# Designing a nanobody against a ribosomal L7Ae family protein

The target is a ribosomal L7Ae/L30e/S12e/Gadd45 family protein from a Lachnospiraceae bacterium.

Target sequence: MNNRFYSLLGICQKSGNLVSGETGVLDSLRHQKAHLVLVSRDASDRTKRLFQNKCNFSQARLILYGEKDAMGKAIGHTPRSSVAVTDKGLADALYKIANEQENGRADR

Starting nanobody, numbered sequentially along the chain: QVQLVESGGGLVQPRGSLRLSCAASGFTGGIIAMSWYRQAPGKEREMVSTILWSNGGTNYSDSVKGRFTISRDNAKNTVYLHMNSLKPEDTAVYYCNAFTFRGDPWGQGTQVTVSS

Predicted structure:
Amino acid sequence: MNNRFYSLLGICQKSGNLVSGETGVLDSLRHQKAHLVLVSRDASDRTKRLFQNKCNFSQARLILYGEKDAMGKAIGHTPRSSVAVTDKGLADALYKIANEQENGRADR
Amino acid sequence: QVQLVESGGGLVQPRGSLRLSCAASGFTGGIIAMSWYRQAPGKEREMVSTILWSNGGTNYSDSVKGRFTISRDNAKNTVYLHMNSLKPEDTAVYYCNAFTFRGDPWGQGTQVTVSS
Repeated sequence: MNNRFYSLLGICQKSGNLVSGETGVLDSLRHQKAHLVLVSRDASDRTKRLFQNKCNFSQARLILYGEKDAMGKAIGHTPRSSVAVTDKGLADALYKIANEQENGRADR
Repeated sequence: QVQLVESGGGLVQPRGSLRLSCAASGFTGGIIAMSWYRQAPGKEREMVSTILWSNGGTNYSDSVKGRFTISRDNAKNTVYLHMNSLKPEDTAVYYCNAFTFRGDPWGQGTQVTVSS
């Protein structure tokens, strides 16, 4: 299935606008490069709290989305519990798609 | 939906050049990125180049980097692939793809053949 959110994550990766893994995401936040942080729903509570706290002090939005395995596959890597998107336009598009999927679930 | 029509393919000598065009029509306001892919006989379709709608950022596969350039028309509905220093390995059907909020339409493809 071509989940549009994961498809766009793949584009973010191929275009050099995504970092993955805890260290990479924290670095992108520290340097104010991240515009969206994505944490998988199956990430640990520690990981979720870490990025909730970090994103509170940055311009980056945080969303909980999907699963580690699917996220890893979407970007051509092993499972990943967190990624950051470093292009504002792509980040805004991902955020919009995620919100539309939640509204689309209501239509089902 | 966006409809995509490629043009500009043909037969060209090695080290020659071609410009491919992809004209987008229909509901184009939702485009996020446009890409060129290619598929040689017996091989999987592969990404060649992508251009982002948000900032015009571009990306290239290693096999074409430095030889191909993706660009878009200032009118915003046409994407080009400028192919230089063509090699026989570049022979393929080239496809335009748009990633939009609503779908990922593909064009019908245009044949590029590089041979002496």

All structures and effects on binding described here are computational predictions, not measurements.

## 1. Position 32

What happens when the binder's CDR1 changes from I to F at position 32?

Result: Predicted affinity falls sharply, so the starting design remains the baseline. I32 rests against the target's helical residues L8 and A93, whereas the variant cannot be placed reliably. The aromatic ring may be too bulky for this spot.

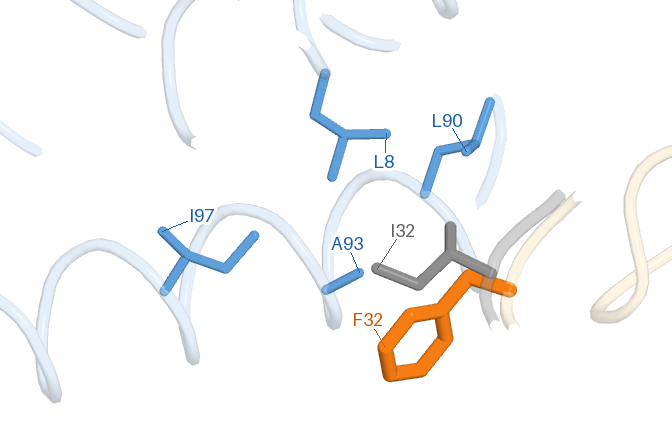
I to F at position 32, overlaid on the baseline pose near target L8, L90, A93 and I97, with the old side chain gray, the new one orange and target residues blue. In every panel, a dashed line is a polar contact in that particular model; the text counts only contacts that most of the models share.

## 2. Position 99

How does P in place of F at position 99, in CDR3, affect binding?

Result: The mutation is predicted to impair binding severely and is dropped. F99 lies against target R4, S7, L8 and I11, but with proline no convincing complex emerges. Losing the ring probably removes important packing, and proline may also distort the loop.

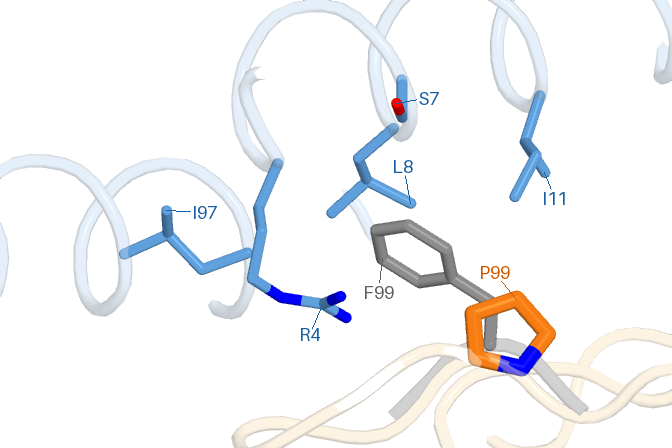
F to P at position 99, overlaid on the baseline pose near target R4, S7, L8, I11 and I97.

## 3. Position 101

What does changing F to L at position 101, also in CDR3, do?

Result: Computed binding goes up, and this variant becomes the baseline. L101 keeps the backbone hydrogen bond to target R4 and the packing against A93 and K96. It gives up target I97, while binder S54 loses touch with target G89. These losses do not explain the gain, though a smaller hydrophobic side chain may fit more comfortably.

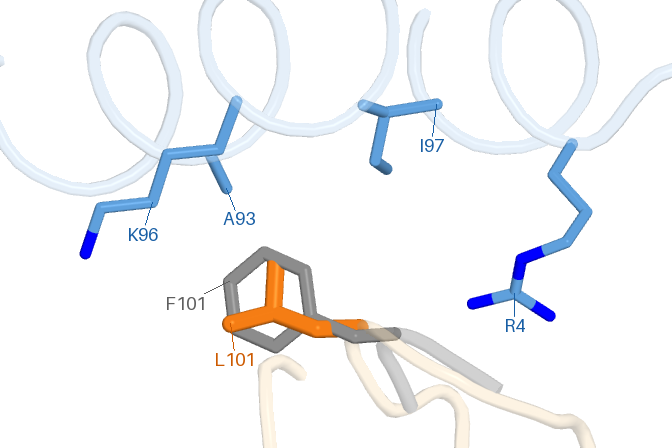
F to L at position 101, with target R4, A93, K96 and I97.

## 4. Position 54

In CDR2, what follows from S to L at position 54?

Result: Predicted affinity falls, and serine stays. S54 hydrogen-bonds to D87 in a target loop. Leucine reaches target G89 but has no hydroxyl to offer the carboxylate, which suggests that the polar bond is worth more than the added packing.

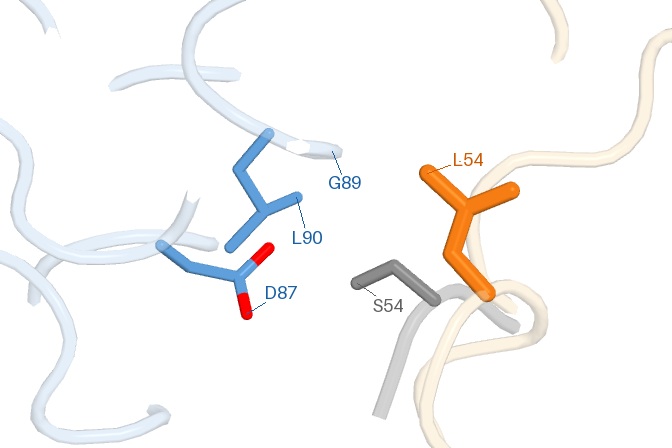
S to L at position 54, with target D87, G89 and L90.

## 5. Position 100

How does the binder respond to T to D at position 100, in CDR3?

Result: This mutation is predicted to be harmful and is set aside. Both residues hydrogen-bond to target R4 through their backbone, so the contacts leave the decline unexplained. Placing an acid near an arginine does not guarantee a salt bridge.

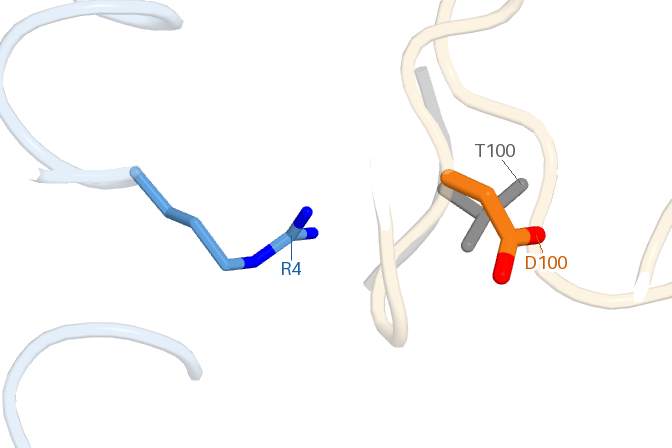
T to D at position 100, with target R4.

## 6. Position 103

Further along CDR3, what is the effect of G to S at position 103?

Result: Computed binding is essentially unchanged, and the baseline keeps glycine. Either residue only grazes target R4, so the added hydroxyl seems to have little to do.

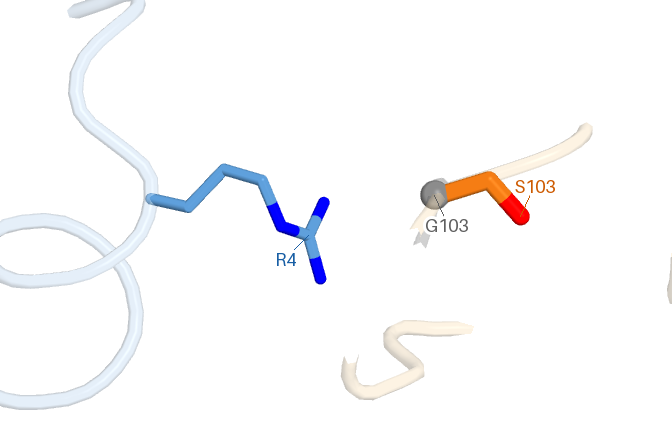
G to S at position 103, with target R4.

## 7. Position 52

What comes of changing L to V at position 52, in CDR2?

Result: Predicted affinity rises markedly, making this the new baseline. L52 touches target S15 and L90, while valine keeps only L90. Elsewhere, binder A33 now meets target I11, and binder N55 packs against target D87. The shorter side chain may let its neighbours settle closer while preserving a hydrophobic contact.

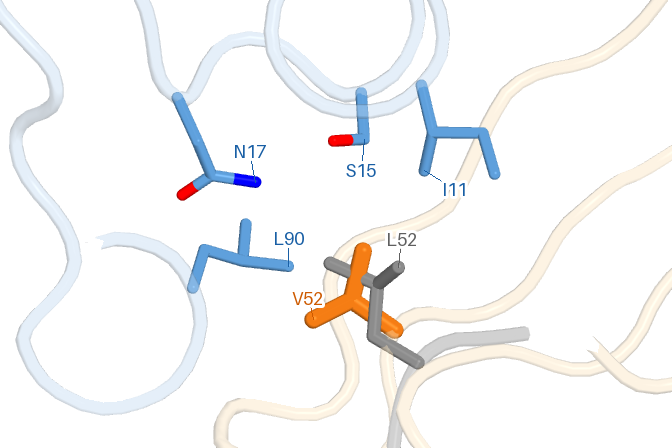
L to V at position 52, with target I11, S15, N17 and L90.

## 8. Position 102

What does CDR3 make of R to Y at position 102?

Result: The swap is predicted to be harmless but brings no clear benefit, so it is not kept. Arginine brushes target R4, and tyrosine brushes R4 and E100. Such marginal contact probably explains why very different side chains fare alike.

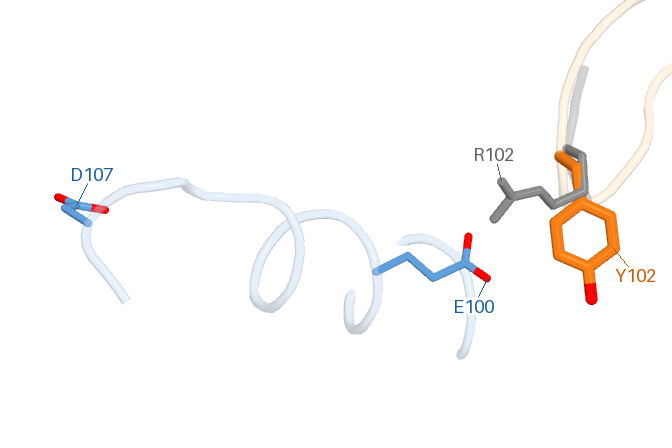
R to Y at position 102, with target E100 and D107.

## 9. Position 99

What happens with F to R at position 99, in CDR3?

Result: Computed binding goes down steeply, and F99 stays. In this baseline, the ring contacts target R4, S7, L8, I11 and I97. Arginine hydrogen-bonds to S7 but packs only against I11.

Binder T50 and D104 gain packing against target I11 and R4, respectively. However, binder A33 and N55 lose their packing against target I11 and D87, and binder L101 loses its backbone bond to target R4. A charged chain appears to be a poor substitute for a ring on this largely hydrophobic patch.

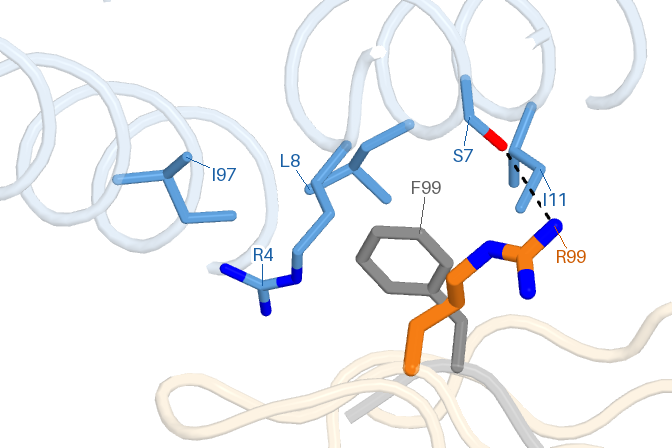
F to R at position 99, with target R4, S7, L8, I11 and I97.

## 10. Position 103

With V52 now in the binder, what does G to S at position 103 do?

Result: Predicted affinity again holds steady, and glycine is retained. Where glycine skims target R4, serine now forms a backbone hydrogen bond to it. Binder L101 also reaches target I97, and binder R102 makes a salt bridge with target E100. Extra contacts in a model need not mean stronger predicted binding.

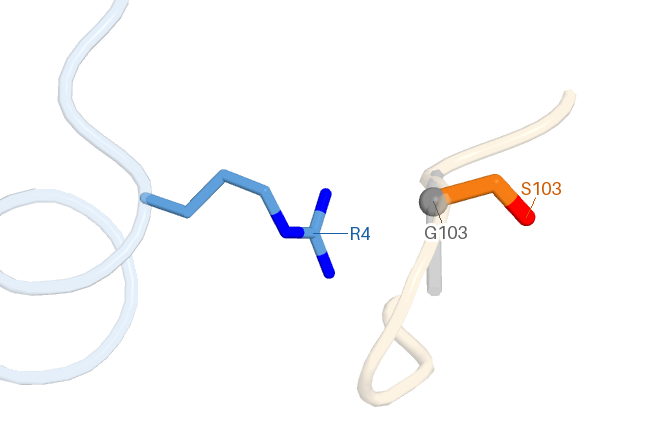
G to S at position 103, with target R4.

## 11. Position 52

Back in CDR2, how does V to D at position 52 fare?

Result: The mutation is predicted to be very harmful and is discarded. V52 sits against target L90, but the aspartate variant has no dependable modelled position. Burying a charge beside leucine is probably costly, and the nearby target D87 may repel it.

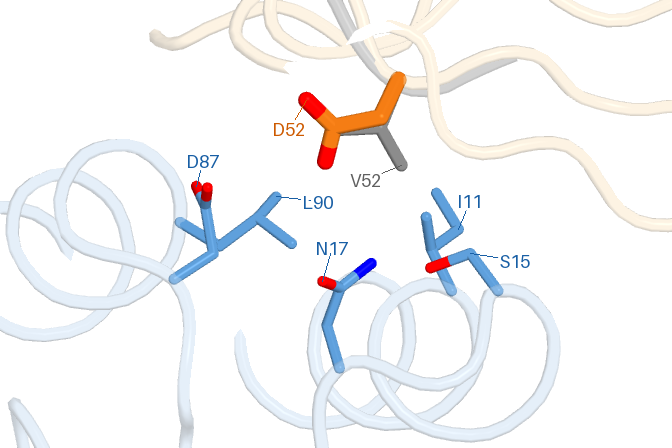
V to D at position 52, overlaid on the baseline pose near target I11, S15, N17, D87 and L90.

## 12. Position 100

What is the effect of T to N at position 100, in CDR3?

Result: Computed binding goes down, so threonine remains. The backbone bond to target R4 survives, leaving no visible cause. Since neutral asparagine and charged aspartate both fall short, charge alone is unlikely to be the reason.

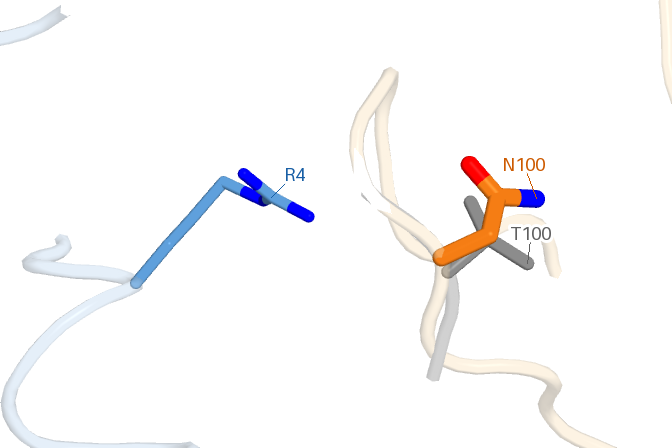
T to N at position 100, with target R4.

## 13. Position 59

What follows when CDR2 changes from N to F at position 59?

Result: The mutation is predicted to improve binding and joins the baseline. Both residues lie against target K14, so no new partner accounts for the gain. A flat ring may cover the hydrocarbon stem of the lysine better than a small amide does.

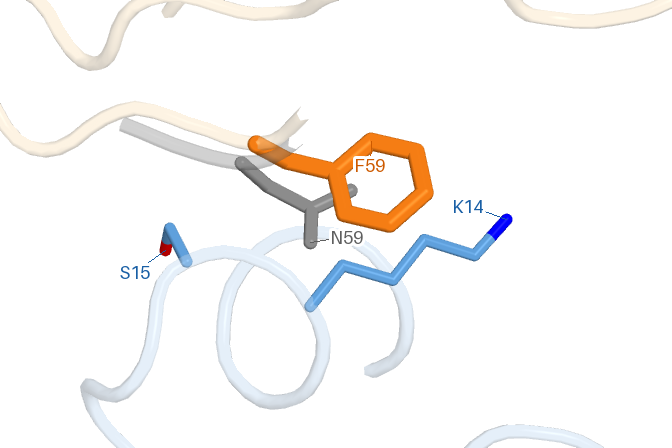
N to F at position 59, with target K14 and S15.

## 14. Position 99

How does F to L at position 99, in CDR3, affect the design?

Result: Predicted affinity falls a long way, and the baseline stands. Leucine keeps target R4 and L8 but loses I11 and I97, although binder T50 picks up I11. Together with the proline and arginine variants, this suggests that the site needs the ring's breadth as well as its hydrophobicity.

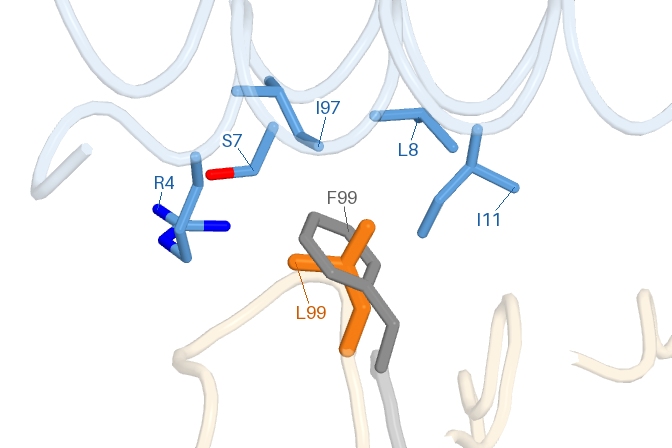
F to L at position 99, with target R4, S7, L8, I11 and I97.

## 15. Position 57

What does G to H at position 57 do in CDR2?

Result: This mutation is predicted to be helpful and is carried forward. Glycine scarcely reaches target S15, whereas histidine hydrogen-bonds to the S15 backbone and to N17 in a target loop. Binder F59 also gains packing against target I11 and S15. Histidine can both donate and accept hydrogen bonds, which probably suits this polar site.

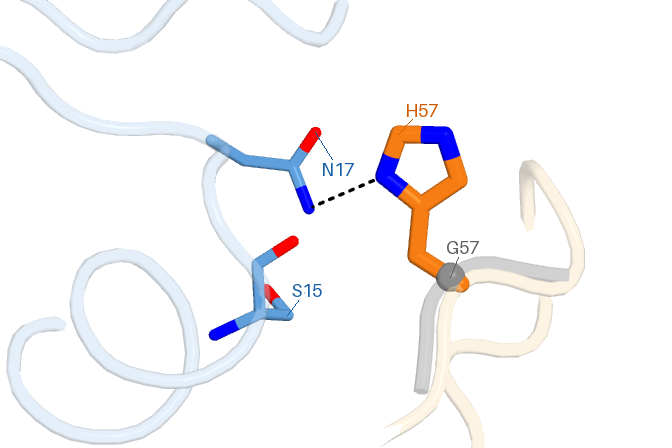
G to H at position 57, with target S15 and N17.

## 16. Position 100

In CDR3, what comes of T to E at position 100?

Result: Computed binding stays about level, and the mutation is not adopted. The backbone bond to target R4 persists. Target I97 passes from binder F99 to binder L101, which lets go of target A93. The contacts do not show why glutamate is tolerated when aspartate and asparagine, on earlier baselines, are not.

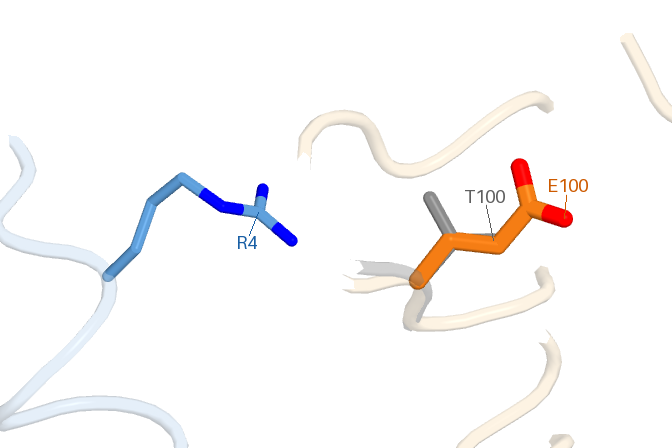
T to E at position 100, with target R4.

## 17. Position 33

What happens when CDR1 changes from A to L at position 33?

Result: The mutation is predicted to impair binding, so alanine stays. Both side chains touch target I11, but with leucine present, binder F99 loses its own contact with I11. The larger residue seems to crowd an important neighbour.

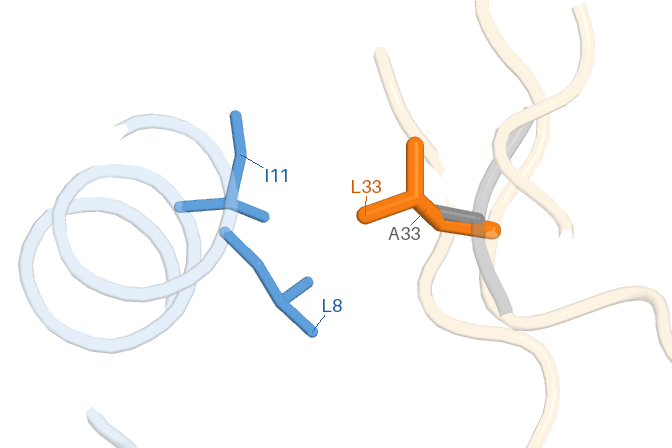
A to L at position 33, with target L8 and I11.

## 18. Position 104

What is the effect of D to E at position 104, in CDR3?

Result: The change is predicted to be harmless, with no clear advantage, and aspartate is kept. Both acids form a salt bridge with target R4, whose flexible side chain can probably accommodate either length.

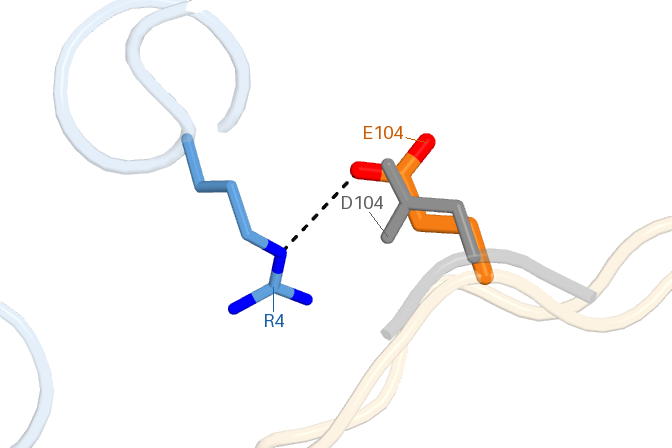
D to E at position 104, with target R4.

## The final design

The best design is variant 15, which combines F to L at position 101, L to V at position 52, N to F at position 59 and G to H at position 57. Its predicted binding is far stronger than that of the starting design, and its interface is modelled with confidence.

Final sequence: QVQLVESGGGLVQPRGSLRLSCAASGFTGGIIAMSWYRQAPGKEREMVSTIVWSNGHTFYSDSVKGRFTISRDNAKNTVYLHMNSLKPEDTAVYYCNAFTLRGDPWGQGTQVTVSS

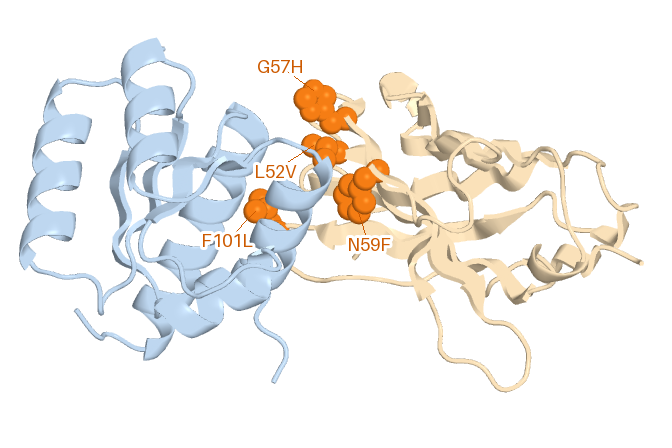
The whole final complex, with the target pale blue, the binder pale orange and the side chains that differ from the start as orange spheres.

## What this target wants from a binder

The predictions favor a closely fitted hydrophobic core against the target's helices. Binder F99 supplies a broad ring across target R4, L8, I11 and I97, and binder F59 covers target I11, K14 and S15. Elsewhere, they favor nonpolar side chains of modest size: binder I32 against target L8 and A93, A33 against target I11, V52 against target L90, and L101 against target A93 and K96.

The target's loops call for hydrogen-bonding partners. Binder S54 and N55 engage target D87, binder N55 and H57 engage target N17, and H57 also bonds to the target's S15 backbone. Target R4 is held by the backbone of binder positions 100 and 101 and by an acid at 104. The substitutions tried at binder positions 102 and 103 make little predicted difference.

In the binder, the predictions argue against extra bulk at 32 or 33, giving up the ring at 99, an acid at 52, trading the hydroxyl at 54 for a hydrophobic chain, and D or N at 100. Overall, they favor good fit and matched chemistry over simply adding contacts.